The target was a high-potential iron-sulfur protein from Cellvibrionaceae, one of a family of small electron carriers.

Target sequence: MKLSGIGAGLALIPVTNLAVAQAPVQVSPTDPQASALGYVEQSPQAASNCANCAQAKGDLSAEWVGCNIFPGKEVKAAGWCKVWSPRPQ

The binder was a helical minibinder of 76 residues.

Starting sequence: SLSEREEAYVRRVIIEAIKYLAIGVQNGASKRIKRIHRRHIRMFDRMLAHPKMKEPSSAHLAHRIRVVKSEMKKLL

Folding the sequences together gives this model.
């Protein structure tokens, strides 16, 4: 009896149901409102960025953080804009 | 000190002013946009003059107001 040639294992994996997760929209520096506020993804000041801004929300340790100026969107934590002000402690 | 409702109102005016600041930069400072900026600046000046806004507990809001006001003045 020939038992070789059975293509087992790989052909039956149903991996195609990956949901297209709705990722939070990331603000681009080229977006008109972001550009108008001078938003950049890397702050020019060592001590002042979106993660420690008064407008920051959500998980402040994440690479992308919420911002009250851009509701429903995220900004780069290391970023900055010209209306930055320090988060109250 | 500011009540929770008063603080929420101040925060809402700050965000609205930032949105109009962005519009003014994008589209140029038309006469209508300049009137809106001047109205926000008057509101901010009244807020900053209020005794509750001079208390240490409100210093972070007062600072935030001054940052936005400074940027709006650049467009007038």
């Amino acid at each position: 009896m020939k038992l070789s040639g059975i293509g087992a294992g790989l052909a039956l994996i149903p991996v195609t149901n990956l949901a297209v997760a709705q990722a939070p929209v990331q603000v681009s520096p080229t977006d008109p409102q972001a550009s108008a506020l001078g938003y950049v993804e890397q702050s020019p000041q060592a001590a002042s960025n979106c993660a420690n801004c008064a407008q920051a929300k959500g998980d402040l340790s994440a690479e992308w953080v919420g911002c009250n100026i851009f509701p429903g969107k995220e900004v780069k934590a290391a970023g900055w804009c010209k209306v930055w002000s320090p988060r109250p402690q | 000190s500011l009540s929770e409702r008063e603080e929420a109102y101040v925060r809402r005016v700050i965000i609205e002013a930032i949105k109009y600041l962005a519009i003014g930069v994008q589209n140029g400072a038309s006469k209508r946009i300049k009137r809106i900026h001047r109205r926000h600046i008057r509101m901010f000046d009244r807020m900053l003059a209020h005794p509750k806004m001079k208390e240490p507990s409100s210093a972070h809001l007062a600072h935030r107001i001054r940052v936005v006001k400074s940027e709006m003045k650049k467009l007038l």

The site combined a helical patch of the target, around P32, A36 and L37, with loops containing A54, N68, I69 and the stretch from K82 to P88. Binder helices 1 and 3 faced this surface. All structures and outcomes here were computed predictions, and none was measured. Each mutant carried one replacement in the parent sequence, meaning the best design up to that point.

## Mutant 1: I18S

I18S put a small polar residue in helix 1, where isoleucine had rested against the target's L37, I69 and V83. The mutant was predicted to perform far worse than the parent sequence. It had no reliable placement on the target, probably because serine could not cover this hydrophobic patch.

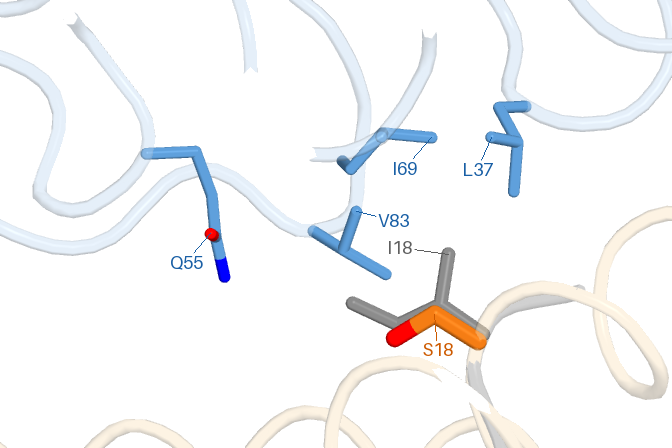
I18S laid onto the earlier pose, with the old side chain gray, the new one orange and target residues L37, Q55, I69 and V83 blue. Here and below, any dashes link polar atoms that lie close in one sampled model; the text follows the consensus of the predictions, so the two can differ.

## Mutant 2: H63Y

H63Y exchanged one ring for another in helix 3, where histidine had touched the target's S85 and P86. The binder carrying it roughly matched the parent sequence in predicted binding. Tyrosine met the same residues, so its larger ring apparently added nothing, and H63 stayed.

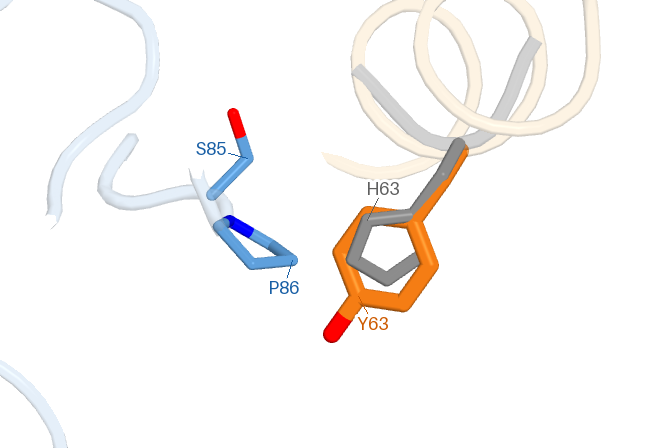
H63Y beside target residues S85 and P86.

## Mutant 3: I18Y

I18Y introduced an aromatic ring at the helix 1 contact with the target's L37, I69 and V83. Applied to the parent sequence, it strongly disfavored modelled binding. No dependable complex emerged. Taken with the serine result, this suggested that the patch needed a nonpolar side chain of moderate size, and I18 was retained.

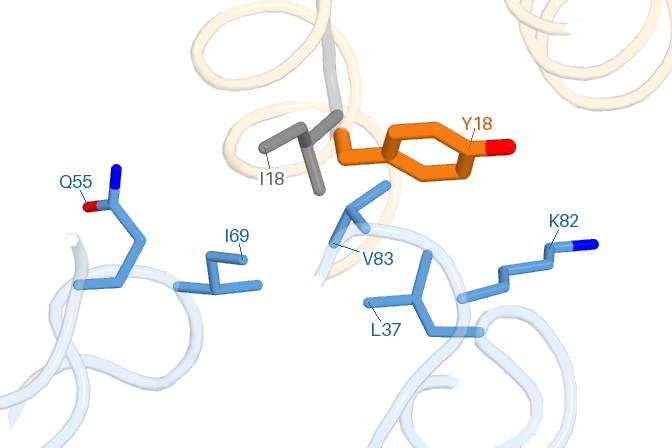
I18Y with target residues L37, Q55, I69, K82 and V83.

## Mutant 4: E71D

E71D shortened a helix 3 glutamate that had lain against the target's K82 and formed a salt bridge with it. Predicted affinity turned out far lower, and the binder's position became uncertain. Aspartate kept the charge but was one methylene shorter, so reach probably mattered for this pairing. E71 was kept.

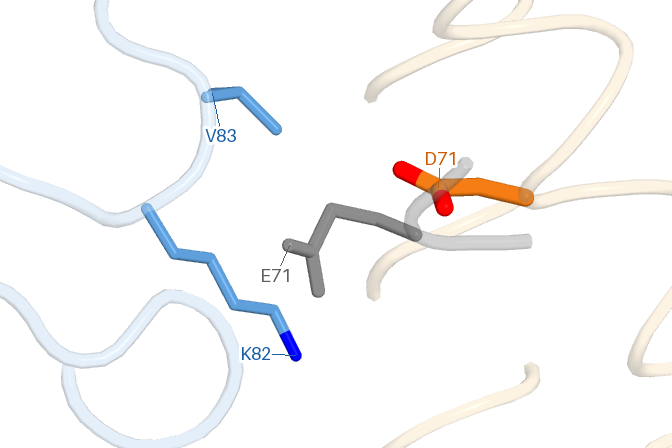
E71D near target residues K82 and V83.

## Mutant 5: A22L

A22L enlarged a helix 1 alanine that had touched the target's L37. Introducing it increased the binder's predicted affinity, and this mutant became the parent sequence. Leucine contacted the target's Q33 as well as L37, and its backbone formed a hydrogen bond to Q33.

The binder also shifted. Its R11 gained a hydrogen bond to the backbone of target P86 and a contact with P88, its I15 traded target N68 for Q55, and its I18 and L21 lost contact with target L37. Leucine may have filled the space beside the target's helical patch better, although that effect could not be separated from the wider rearrangement.

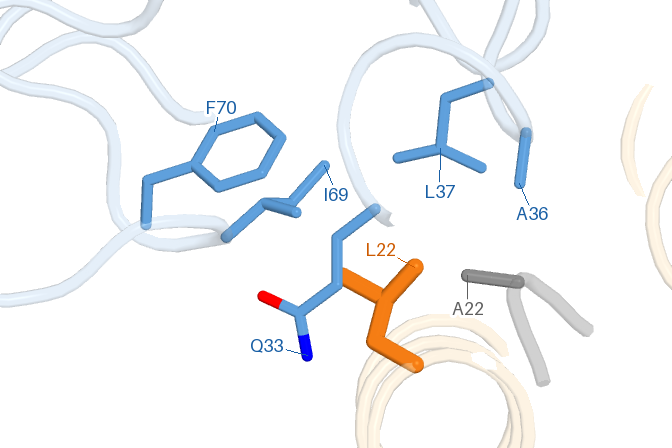
A22L among target residues Q33, A36, L37, I69 and F70.

## Mutant 6: K19P

K19P placed proline within helix 1, at a lysine that had only grazed the target's N68. The prediction classed this mutant as strongly affinity-reducing, and it was dropped. No convincing bound arrangement remained. Proline lacks the backbone amide hydrogen that a helix relies on, so it likely distorted the segment carrying the binder's I18 and L22.

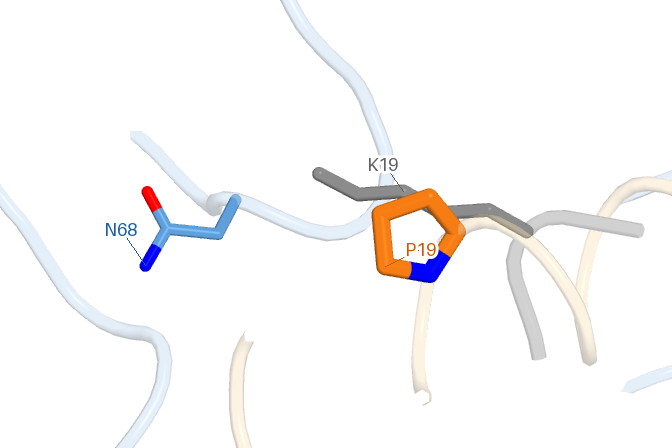
K19P next to target residue N68.

## Mutant 7: R11L

R11L replaced the helix 1 arginine that had hydrogen-bonded to the backbone of the target's P86 and leaned on P88. The computed performance of this mutant fell far below that of the parent sequence. Leucine made no persistent target contact, and a nonpolar group may have been ill-suited to this edge of the interface.

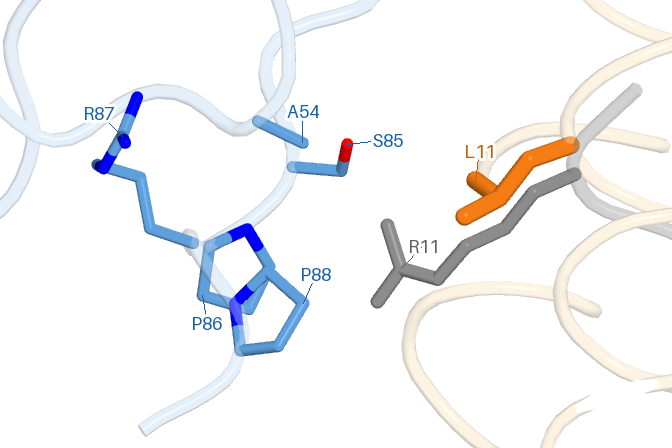
R11L with target residues A54, S85, P86, R87 and P88.

## Mutant 8: R64F

R64F altered helix 3, where the parent sequence's arginine hydrogen-bonded to the target backbone at K82 and W84 and lay against V83 and W84. The binder carrying phenylalanine underperformed the parent sequence by a wide margin in predicted binding. It could not be placed with confidence, plausibly because the rigid ring offered no hydrogen bond donors to the loop's carbonyls.

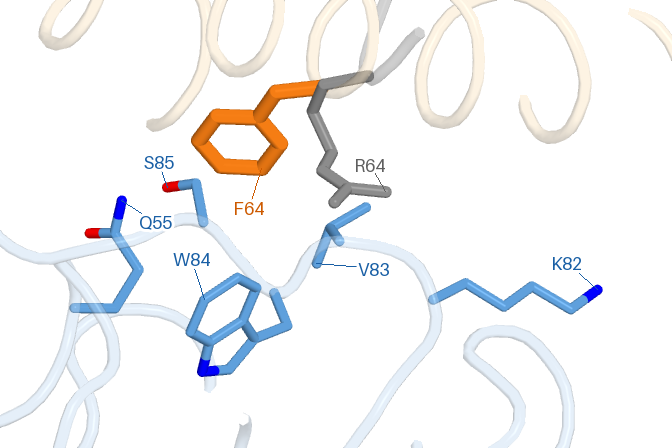
R64F with target residues Q55, K82, V83, W84 and S85.

## Mutant 9: R64A

R64A cut the same arginine, which had engaged the target from K82 to W84, back to a methyl group. This replacement was computed to disfavor binding strongly. Alanine touched only the target's V83, and the binder shifted: its R11 left target P86 and P88 for N68, its I15 left target Q55 for P71, and its I18 picked up target Q33. Since neither a large nor a small nonpolar residue served, arginine's hydrogen bonds probably helped hold the binder in register. R64 stayed.

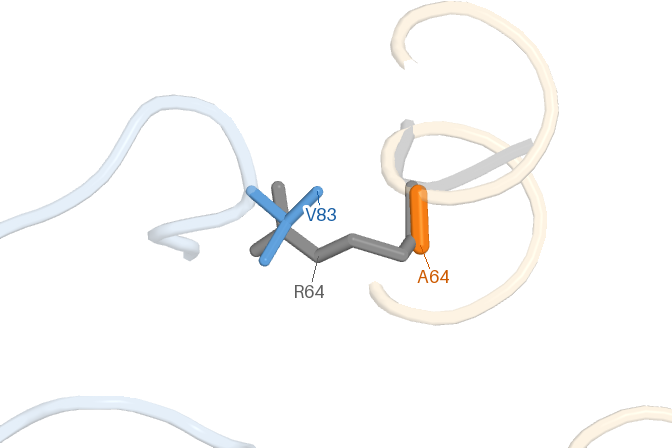
R64A beside target residue V83, with the old binder laid onto the new pose.

## Mutant 10: R11Q

R11Q put a neutral polar residue where the helix 1 arginine had met the target's P86 and P88. Modelled affinity came out essentially unchanged, and the parent sequence was retained. Glutamine had no lasting target contact, and the binder's R64 no longer rested against target W84. R11's contacts thus appeared dispensable, so their loss alone could not explain the leucine result.

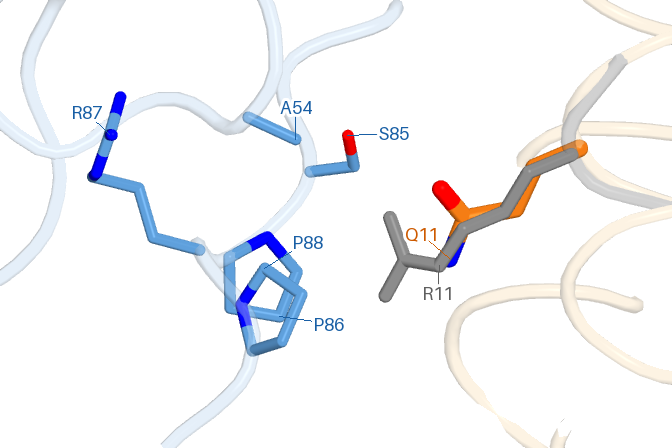
R11Q near target residues A54 and S85 through P88.

## Mutant 11: R11V

R11V substituted a short, branched residue for the arginine that reached the target's P86 and P88. Introducing it sharply decreased the expected affinity and left the binder without a well-defined position. Valine shared leucine's nonpolar character, and its weak preference for helices may have added to the cost.

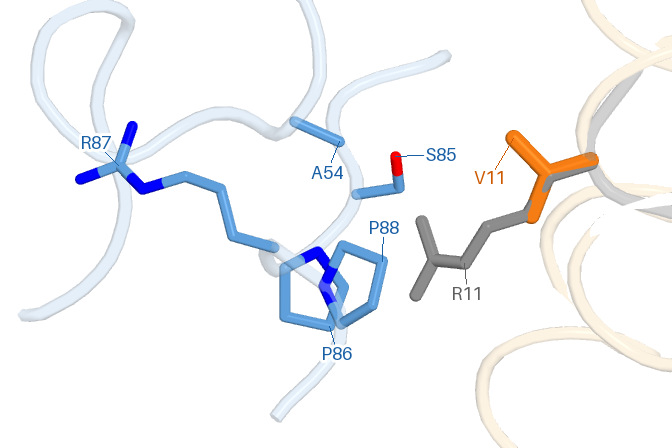
R11V laid onto the earlier pose, with target residues A54 and S85 through P88.

## Mutant 12: I15S

I15S replaced a helix 1 isoleucine that had sat against the target's Q55. The mutant was classified as severely affinity-reducing in the prediction, with no trustworthy docking. Although Q55 ended in a polar amide, its methylene groups offered a packing surface, and serine was probably too small and polar to use it. I15 remained.

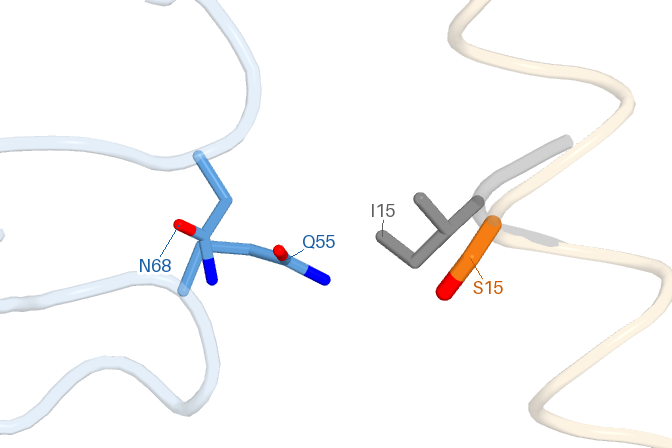
I15S with target residues Q55 and N68.

## Mutant 13: K19R

K19R kept a positive charge at the helix 1 position that had brushed the target's N68. The mutant was predicted to perform on par with the parent sequence and was not carried forward. Arginine hydrogen-bonded to both the backbone and the side chain of N68. Those bonds may only have offset the cost of displacing water and immobilizing a flexible side chain.

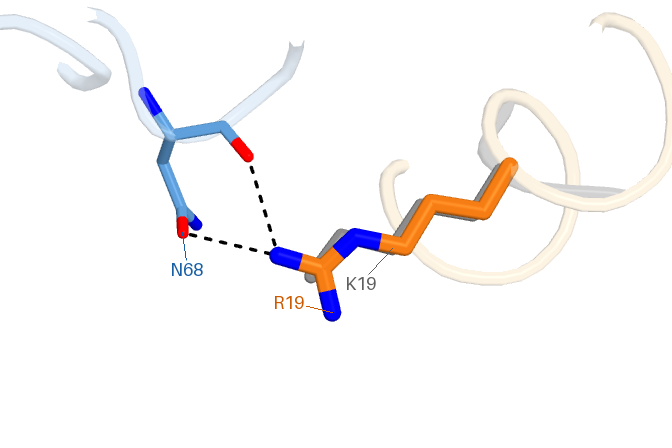
K19R beside target residue N68.

## Mutant 14: R11F

R11F brought an aromatic ring to the helix 1 contact with the target's P86 and P88. In modelled binding, the binder carrying it fell far short of the parent sequence, and no credible complex formed. Leucine, valine and phenylalanine had all fared badly where glutamine was tolerated. That pattern suggested a need for polarity at position 11, though the contacts did not explain why.

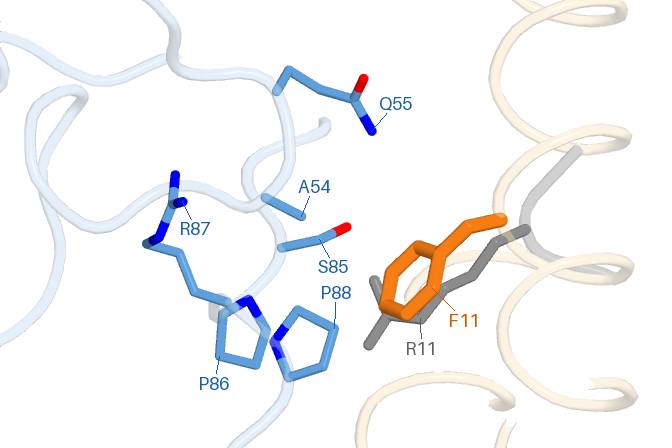
R11F with target residues A54, Q55 and S85 through P88.

## Mutant 15: K19Q

K19Q removed the charge from the helix 1 residue that had skimmed the target's N68. Applied to the parent sequence, it disfavored predicted binding. Glutamine made the same glancing contact, so the contacts offered no explanation. The tolerance of arginine hinted that positive charge was useful here.

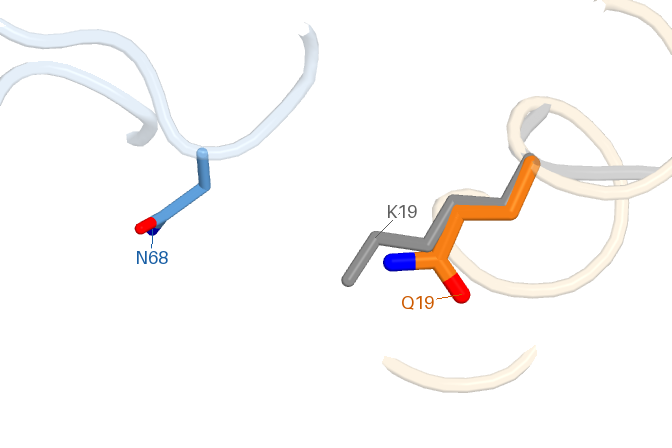
K19Q near target residue N68.

## Mutant 16: K19L

K19L put a hydrophobic residue in place of the same lysine at the fringe of the target's N68. Computed affinity turned out lower, and K19 stayed. Both the new leucine and the binder's I15 gained contact with target I69. The added packing apparently did not make up for the lost charge, a reading consistent with glutamine and arginine.

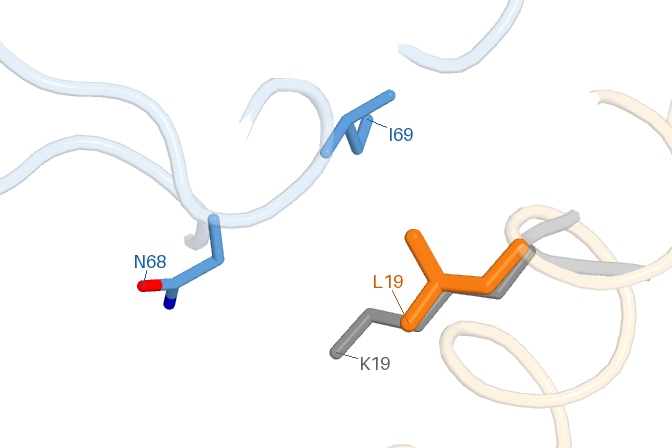
K19L with target residues N68 and I69.

## Mutant 17: E4K

E4K reversed a charge near the start of helix 1, where glutamate had made no consistent contact with the target. Introducing it raised the predicted affinity, and this mutant, which also carried A22L, became the parent sequence. Lysine only grazed the target's Q89, too faint a contact to explain the gain. Longer-range electrostatics, perhaps involving the target's C-terminus, may have contributed.

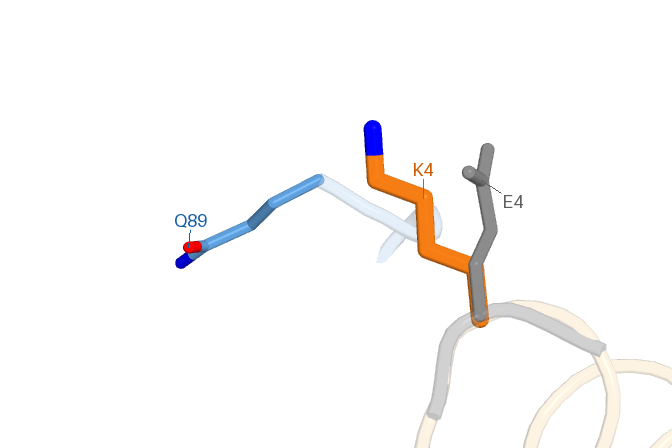
E4K beside target residue Q89.

## Mutant 18: K19P

K19P was applied to the updated parent sequence, in which the helix 1 lysine still lightly touched the target's N68. The predicted classification was again strongly affinity-reducing, and the binder had no reliable placement. Helix distortion remained the likely cause, and the replacement was discarded.

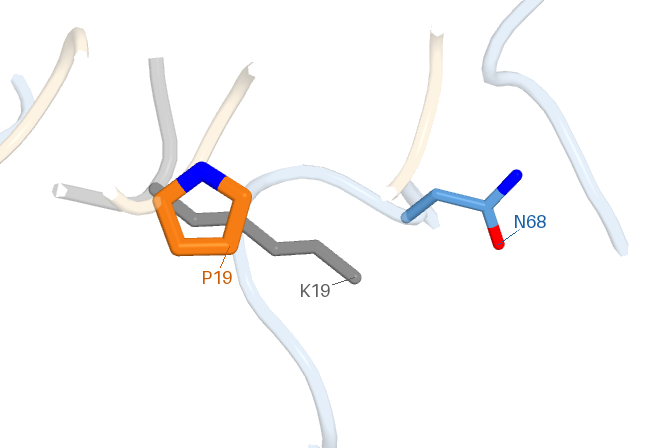
K19P with target residue N68.

## The best design and what the target favored

The best design carried E4K and A22L. It was predicted to bind far better than the starting sequence, and its interface was modelled with confidence.

Final sequence: SLSKREEAYVRRVIIEAIKYLLIGVQNGASKRIKRIHRRHIRMFDRMLAHPKMKEPSSAHLAHRIRVVKSEMKKLL

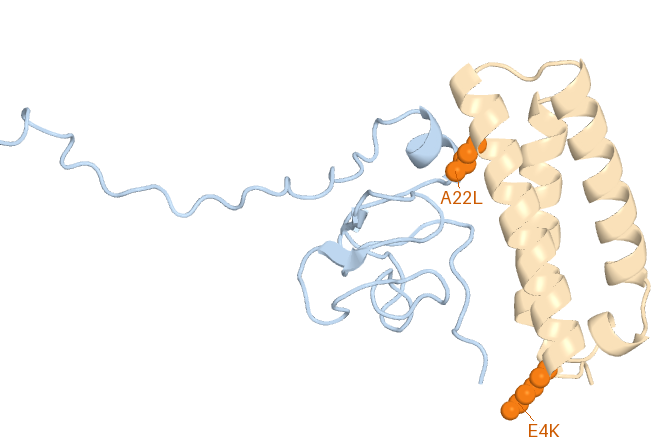
The whole final complex, with the target pale blue, the binder pale orange and the side chains from E4K and A22L as orange spheres.

On helix 1, the predictions favored a ridge of medium-sized aliphatic side chains: I15 against the target's Q55, I18 against its I69 and V83, and L22 against its Q33 and L37. On helix 3, they favored long, charged side chains. Binder R64 hydrogen-bonded to the target backbone, at V83 and W84 in the final complex, and binder E71 formed a salt bridge with target K82. The binder's V25, Q26, H60 and V67 also made contact, and its K74 sat near the like charge of target K82, but none of these was varied.

At the binder's margins, the predictions preferred lysine to glutamate at position 4, a polar residue at 11 and a positive charge at 19. They disfavored proline within helix 1, serine at 15 or 18, tyrosine at 18, nonpolar residues at 11 or 64, and a shorter acid at 71. Extra contacts alone, as at position 19, did not raise predicted affinity.